The target is ribosomal protein S18 acetylase RimI from Nocardiopsaceae, or possibly one domain of it. The site considered here is built from helices, strands and their connecting loops, and offers a mixture of nonpolar, polar and charged side chains.

Target sequence: MTPRTITPGTTADHDACADLWTTAVARRDGTAPDPAVRARAHRELRHTPRLLLTLRTPGHPPDGYTLTRLPAHGPRTAHLTHIAVTPALQGTGWGRCLMDTTLEHLTGTADTVTLQVLHANTAARALYEATGWHPAGESRFASTGRPALLYRRTL

Starting design, a minibinder of 68 residues: SDDDLDGMTFAQLQRKFERLLRRFRRLMRQYRRAGGALSRRGRRLLRKIRKVFRKMMKIAERQEIFTE

Folding the sequences together gives this model.
Amino acid sequence: MTPRTITPGTTADHDACADLWTTAVARRDGTAPDPAVRARAHRELRHTPRLLLTLRTPGHPPDGYTLTRLPAHGPRTAHLTHIAVTPALQGTGWGRCLMDTTLEHLTGTADTVTLQVLHANTAARALYEATGWHPAGESRFASTGRPALLYRRTL
Amino acid sequence: SDDDLDGMTFAQLQRKFERLLRRFRRLMRQYRRAGGALSRRGRRLLRKIRKVFRKMMKIAERQEIFTE
């Protein structure tokens, strides 16, 4: 049995990652999978410069990933836009593994990392605050208008 | 148990987390009023607080970490 690994992804992984994202959002929101969510995920995946890390059993499609916008000009701040795992991997520790590996890859490339979380997602907010993230302001997700909280972590 | 959580929807997990958070906040107030870890009552409260916190983190690990 070959263990899962976390490695850089390529454009060949975009369809699988967009599907993972669409499934994750649908489950969070209690809705059917939404083609508009999938299309937005593809647009974000194409944004460069970026770090795409995939979680998979070698030779299989990804069953988790992170997508991070890298700094190109101005402040050395990266922005984590997506983190998702399949439902079977939730609560297994692989989401934390993906986060930790992402932060390791960003060290030396960025000085800080930001992410947004739904204001109503009190569980994820508590997890971020317990793991070294600090609230950095209120915002809204541009795609949905839903209230969000910005978090920042120094690397 | 982890098995109890595996059967819950995202919304159910969120509600359970918020109930635990309210209990955590109540226990923390009692802990501070008791003088913190230097008192016997404070040390009993601290054990309860740690137990509630572990339950909260088990739920948080199941709430997919999303950003947009």
């Amino acid at each position: 049995m070959t263990p899962r690994t976390i490695t850089p992804g390529t454009t060949a992984d975009h369809d699988a990652c967009a599907d993972l994202w669409t499934t994750a959002v649908a489950r969070r929101d209690g809705t059917a999978p939404d083609p508009a969510v999938r299309a937005r995920a593809h647009r974000e995946l194409r944004h460069t410069p970026r770090l795409l890390l995939t979680l998979r059993t070698p030779g299989h499609p990804p069953d988790g990933y992170t997508l991070t916008r890298l700094p190109a000009h101005g402040p050395r701040t990266a922005h984590l836009t997506h983190i998702a795992v399949t439902p079977a991997l939730q609560g297994t520790g692989w989401g934390r593994c993906l986060m930790d590996t992402t932060l390791e890859h960003l060290t030396g490339t960025a000085d800080t990392v930001t992410l947004q979380v739904l204001h109503a997602n009190t569980a994820a907010r508590a997890l971020y605050e317990a793991t070294g993230w600090h609230p950095a302001g209120e915002s809204r997700f541009a795609s949905t208008g839903r209230p969000a909280l910005l978090y920042r972590r120094t690397l | 148990s982890d098995d109890d959580l595996d059967g819950m929807t995202f919304a159910q997990l969120q509600r359970k987390f918020e109930r635990l958070l309210r209990r955590f906040r109540r226990l923390m107030r009692q802990y501070r009023r008791a003088g913190g870890a230097l008192s016997r009552r404070g040390r009993r409260l601290l054990r309860k607080i740690r137990k509630v916190f572990r339950k909260m983190m088990k739920i948080a690990e199941r709430q997919e970490i999303f950003t947009e």

All structures and outcomes here are computed, so the effect of each replacement is inferred from a prediction and has not been measured. Each step modifies the incumbent, the best design so far, and is compared with it.

## Step 1: Positions 64 and 67

Does Glu64Met + Thr67Leu make the binder less effective at binding the target?

Prediction: No, more effective, and both replacements are carried forward. The starting design cannot be placed reliably on the target, but this one can. In the binder's terminal loop, Met64 lies against target Gly95, Arg96, Met99, Leu127 and Tyr128, with a backbone hydrogen bond to Tyr128. Binder Leu67 nestles among target Leu80, Ile83, Leu115, Val117 and Tyr128. Nonpolar side chains probably suit these largely hydrophobic patches, though neither replacement can be credited alone.

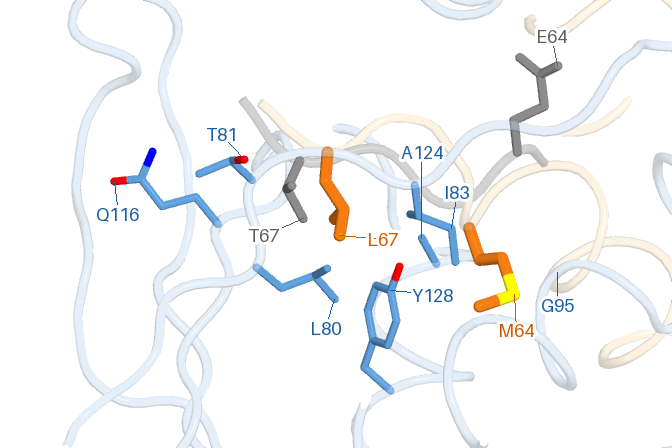
Glu64Met + Thr67Leu near target Leu80, Ile83, Gly95 and Tyr128, with old side chains gray, new ones orange and target residues blue. Dashes in these pictures mark polar contacts in a single prediction; some don't hold up in repeat predictions, and the text doesn't count them.

## Step 2: Position 17

Would ordering Phe17Tyr give you a better binder than the incumbent?

Prediction: No, a roughly equivalent binder, so Phe17 stays. From the binder's second helix, phenylalanine touches target Thr122, Ala123 and Ala126. Tyrosine loses Ala126 but keeps the others, suggesting that the added hydroxyl is tolerated.

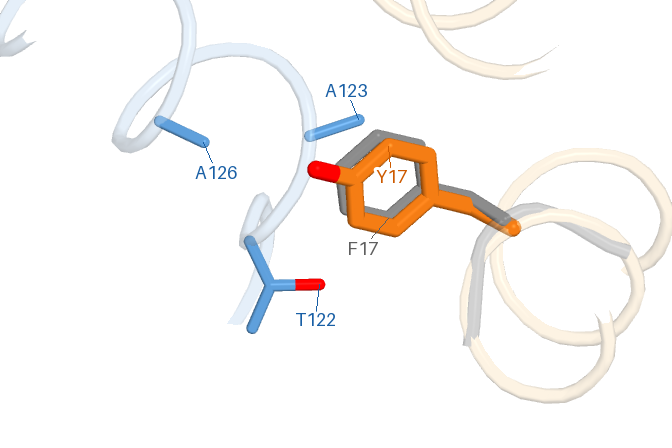
Phe17Tyr beside target Thr122, Ala123 and Ala126.

## Step 3: Positions 60 and 64

Where does Ala60Thr + Met64Trp belong: stronger binder, weaker binder, or no change?

Prediction: Much weaker binder, and the pair is dropped. Ala60, in the binder's third helix, rests on target Ala123 and Leu127, close to the patch holding binder Met64. With both enlarged, the model finds no dependable arrangement of the complex. Crowding is plausible, but the two effects cannot be separated here.

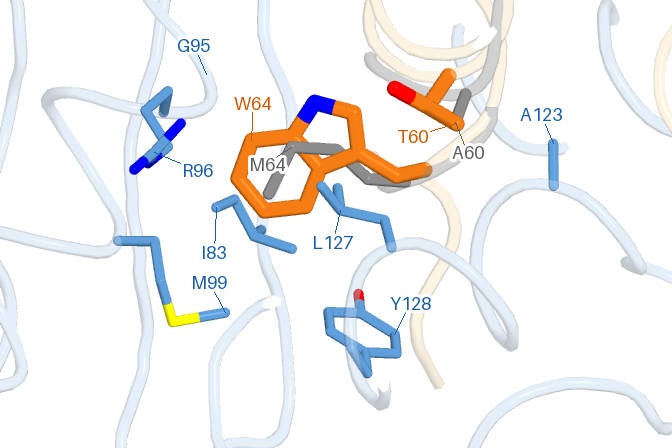
Ala60Thr + Met64Trp with target Arg96, Ala123, Leu127 and Tyr128.

## Step 4: Position 65

Weaker or stronger: the binder with Ile65Tyr?

Prediction: Much stronger, and it becomes the incumbent. Isoleucine at this loop position reaches target Val85 and Gln90. Tyrosine keeps these and extends to Ile83, Ala84 and Gly95, so its broad ring probably covers the surface more fully. Among other shifts, binder Met57 now meets target Ala126.

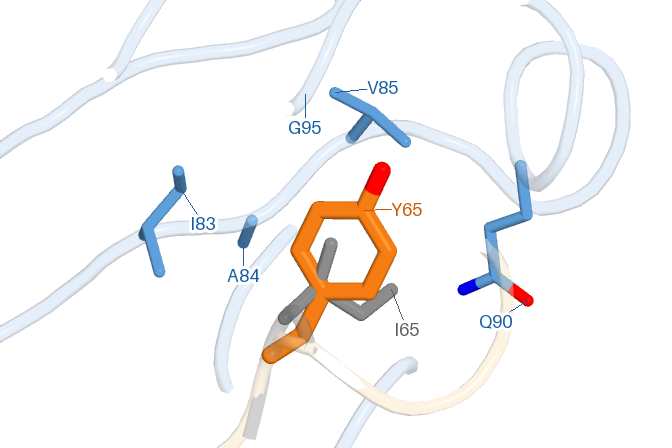
Ile65Tyr among target Ile83, Ala84, Val85, Gln90 and Gly95.

## Step 5: Position 68

Does Glu68Ser render the binder less effective?

Prediction: Yes, less effective, so Glu68 remains. This last residue of the binder makes backbone hydrogen bonds with target His79, Thr81 and Gln116, leans on Phe141 and hydrogen-bonds to Ser143. Serine trades all that for contact with target Trp21. A short, neutral side chain seems unable to sustain the polar network.

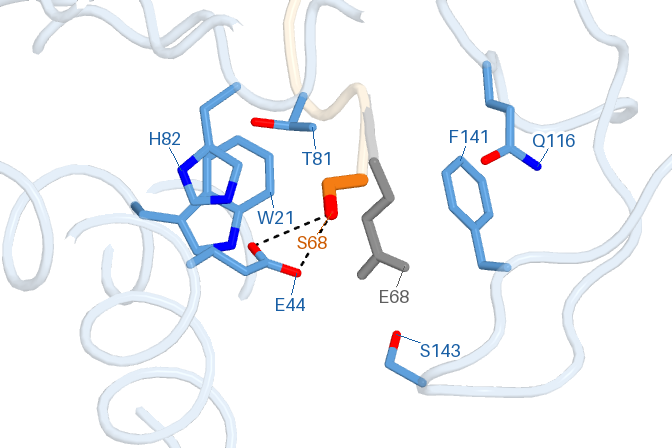
Glu68Ser with target Trp21, Thr81, Gln116, Phe141 and Ser143.

## Step 6: Position 62

Would Arg62Asp give you a better binder than you have now?

Prediction: No, a far worse binder, and Arg62 is retained. From the binder's third helix, arginine lies along target Gln90 and Gly91. Aspartate keeps Gln90, loses Gly91 and forms a salt bridge with target Arg27. That new charge pair apparently cannot make up for arginine's reach or positive charge.

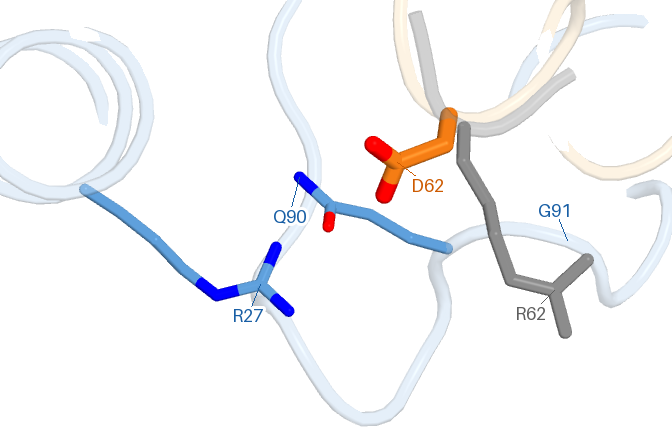
Arg62Asp near target Arg27, Gln90 and Gly91.

## Step 7: Position 64

Which bin fits Met64Trp alone: stronger binder, weaker binder, or no change?

Prediction: Much weaker binder, so Met64 stays. Tryptophan preserves methionine's contacts and adds packing against target Met99, Ala124 and Tyr128. However, binder Tyr65 loses target Ala84, and binder Glu68 exchanges its backbone hydrogen bonds to target His79 and Gln116 for contacts with Trp21 and Arg28. The bulky ring may fit only by displacing the rest of the loop.

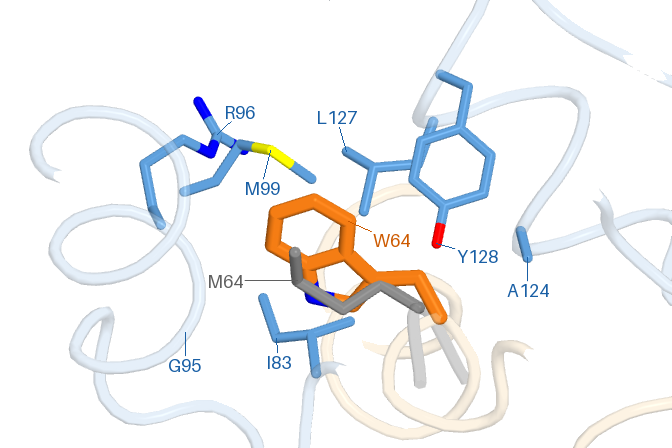
Met64Trp among target Gly95, Arg96, Met99, Ala124 and Tyr128.

## Step 8: Position 18

Is the binder weaker or stronger with Glu18Arg?

Prediction: Neither, and the incumbent stands. Glutamate in the binder's second helix only grazes target Thr122, whereas arginine settles against it. Nearby, binder Gln14 changes hydrogen-bond partners, while binder Met57 loses target Ala126 and Leu127. Gains and losses may cancel, or charge may matter little here.

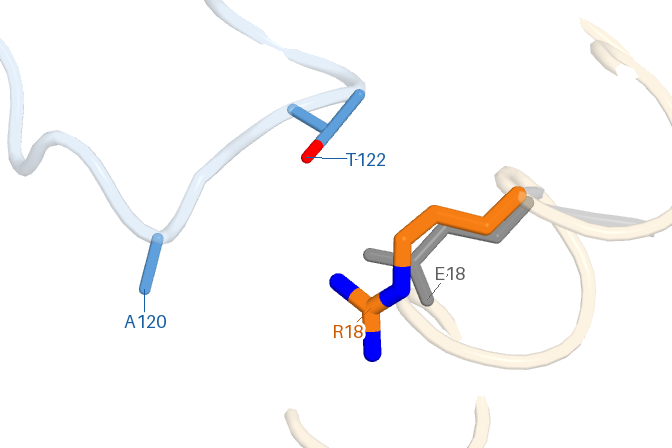
Glu18Arg beside target Ala120 and Thr122.

## Step 9: Positions 62 and 65

Does Arg62Leu + Tyr65Phe leave the binder less effective?

Prediction: Yes, far less effective, and neither replacement is kept. Leucine still touches target Gln90 and Gly91, and phenylalanine has the same neighbours as tyrosine, so the contacts do not explain the drop. A positive charge and a hydroxyl disappear together, and either could matter.

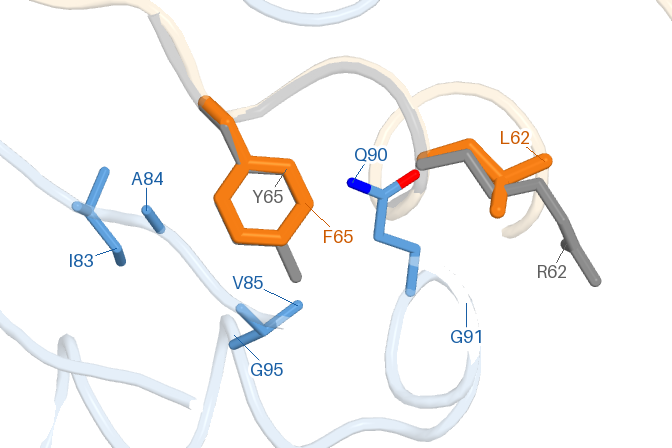
Arg62Leu + Tyr65Phe with target Ile83, Val85, Gln90 and Gly91.

## Step 10: Position 66

Would ordering Phe66Pro get you a better binder?

Prediction: Yes, a better binder, which takes over as the incumbent. Phenylalanine in the binder's loop touches target Ala24 and Arg28, and proline adds Trp21 and Val25 on the same helix. Binder Leu67 gains a backbone-to-backbone hydrogen bond with target Leu118, while binder Glu68 leaves target His79, Thr81 and Gln116 for Trp21 and Arg28. Proline restricts the backbone and may favor a loop shape that suits the site.

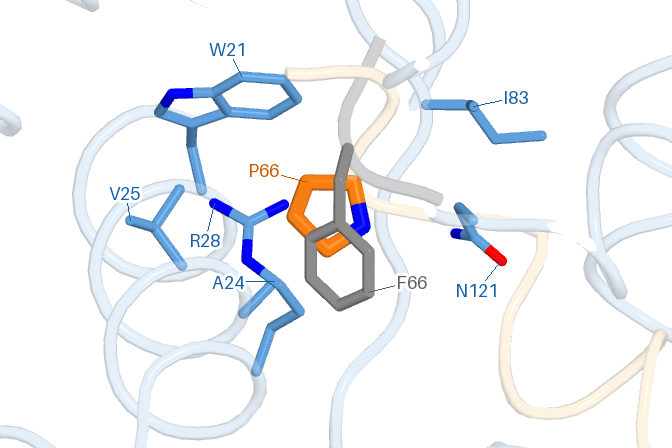
Phe66Pro against target Trp21, Ala24, Val25 and Arg28.

## Step 11: Position 62

How would you sort Arg62Leu alone: stronger binder, weaker binder, or no change?

Prediction: Much weaker binder, so arginine stays. Both side chains touch target Gln90 and Gly91, leaving the loss unexplained by contacts. Together with the aspartate result, this suggests that arginine's charge or long, polar-tipped shape matters. Arg62Leu could also account for step 9, so the effect of Tyr65Phe remains unknown.

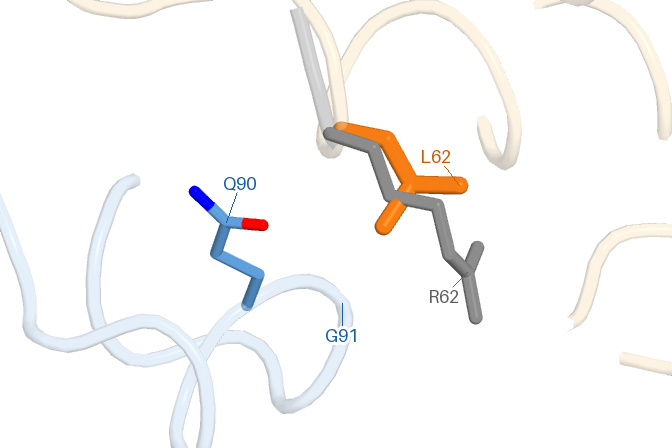
Arg62Leu beside target Gln90 and Gly91.

## Step 12: Position 64

Weaker or stronger: the binder carrying Met64Ala?

Prediction: Much weaker, and the replacement is discarded. Alanine keeps the backbone hydrogen bond to target Tyr128 and touches Ala124 and Tyr128, but lacks methionine's contacts with Gly95, Arg96 and Leu127. The salt bridge from binder Glu61 to target Arg96 also disappears. A methyl group probably leaves this pocket underfilled.

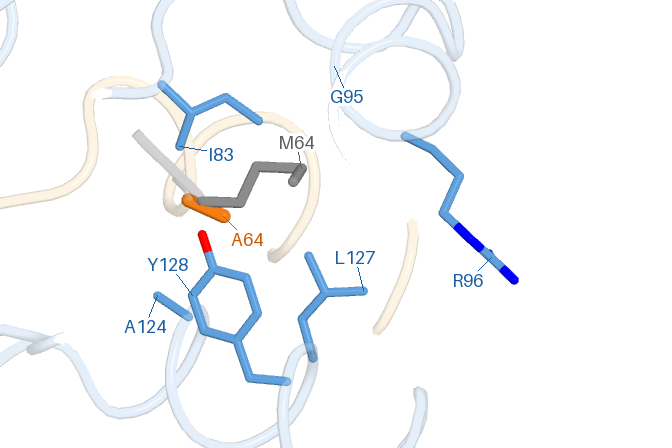
Met64Ala with target Gly95, Arg96, Ala124, Leu127 and Tyr128.

## Step 13: Position 67

Does Leu67Ser make the binder less effective?

Prediction: Yes, far less effective, so Leu67 is retained. Leucine sits among target Leu80, Ile83, Leu115 and Tyr128, its backbone bonded to that of Leu118. Serine instead hydrogen-bonds to the backbone of target Thr81 and Ile83, and binder Met64 loses part of its hold. The new polar bonds seem a poor substitute for buried hydrophobic surface.

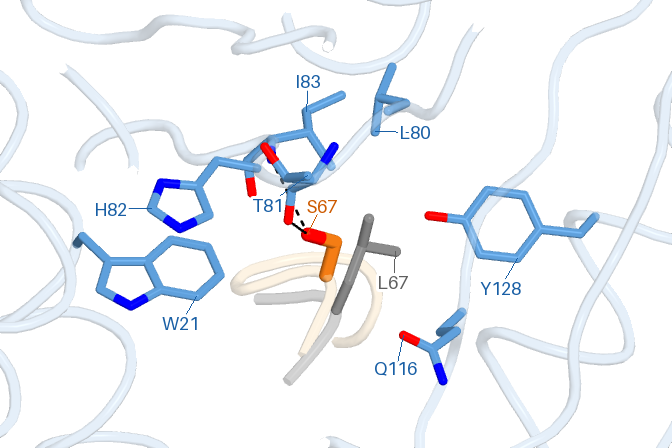
Leu67Ser among target Leu80, Thr81, Ile83 and Tyr128.

## Step 14: Position 68

Would Glu68Arg give you a better binder than the incumbent?

Prediction: No, a worse binder, and Glu68 stays. Glutamate lies near the like-charged target Glu44. Arginine turns that into a salt bridge and hydrogen-bonds to target His82, but gives up the hydrogen bonds to Ser143 and Thr144. Serine at this position also loses target Ser143, so bonding to that loop may count for more than matching the nearby charge.

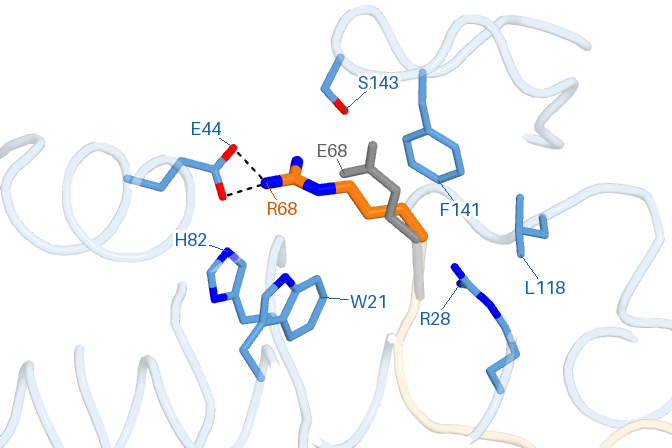
Glu68Arg near target Trp21, Glu44, His82 and Ser143.

## Step 15: Position 64

Which bin takes Met64Ser: stronger binder, weaker binder, or no change?

Prediction: Much weaker binder, leaving the incumbent in place. Like alanine, serine touches target Ala124 and Tyr128 but misses Gly95, Arg96 and Leu127, and binder Glu61 again loses its salt bridge. Since tryptophan also fares badly, the pocket appears to favor methionine's intermediate size and flexibility.

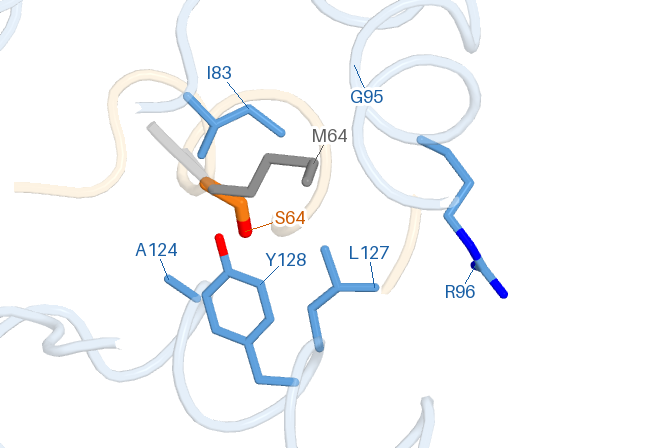
Met64Ser with target Gly95, Arg96, Ala124, Leu127 and Tyr128.

## Step 16: Position 17

Is the binder with Phe17Met weaker or stronger?

Prediction: Much weaker, so Phe17 is kept. Phenylalanine rests on target Thr122, Ala123 and Ala126, whereas the methionine variant has no reliable placement from which to read contacts. Given that tyrosine is tolerated, a flat aromatic ring may be what suits these small target side chains.

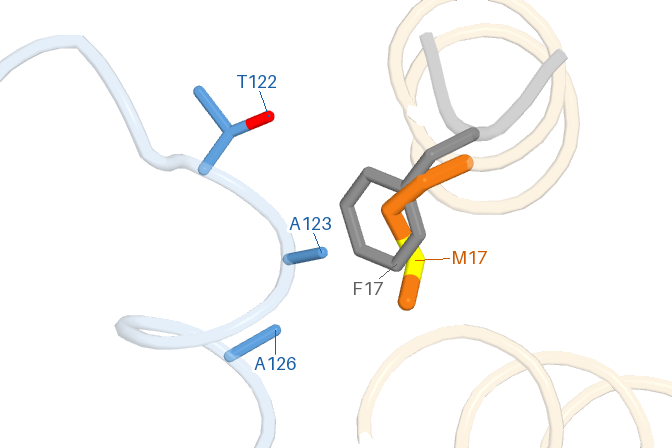
Phe17Met beside target Thr122, Ala123 and Ala126.

## The resulting design

The best design overall carries Glu64Met + Ile65Tyr + Phe66Pro + Thr67Leu. It is predicted to bind far better than the start, and its interface is modelled with confidence.

Final sequence: SDDDLDGMTFAQLQRKFERLLRRFRRLMRQYRRAGGALSRRGRRLLRKIRKVFRKMMKIAERQMYPLE

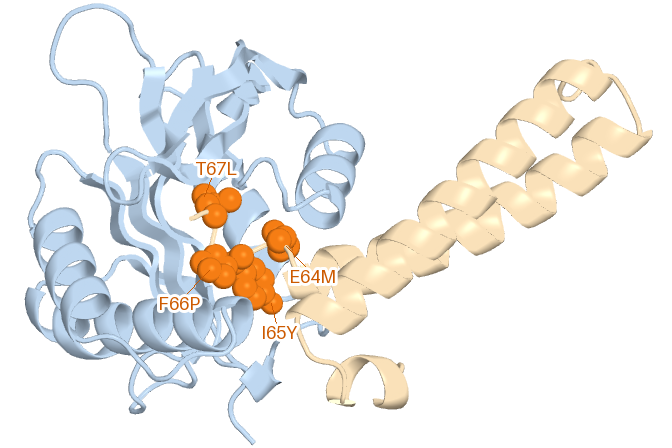
The whole final complex, with the target pale blue, the binder pale orange and side chains that differ from the start as orange spheres.

## What this target wants

The predictions favor an interface carried mainly by the binder's terminal loop. They favor flexible, nonpolar methionine at 64 against target Leu127 and Tyr128, a broad tyrosine ring at 65 over target Ile83 to Val85, proline at 66 against the helix bearing target Trp21, and hydrophobic leucine at 67 beside target Leu80 and Leu115. At 68 they prefer glutamate, hydrogen-bonded to target Ser143 and Thr144. In the binder's helices, they favor arginine at 62 and an aromatic ring at 17, while 18 accepts either glutamate or arginine.

The predictions argue against very small or very bulky residues at binder position 64, serine at 67, serine or arginine at 68, aspartate or leucine at 62, and methionine at 17. They also discourage judging a replacement by an added salt bridge or extra packing alone, since either can come with losses at the same position or elsewhere in the interface.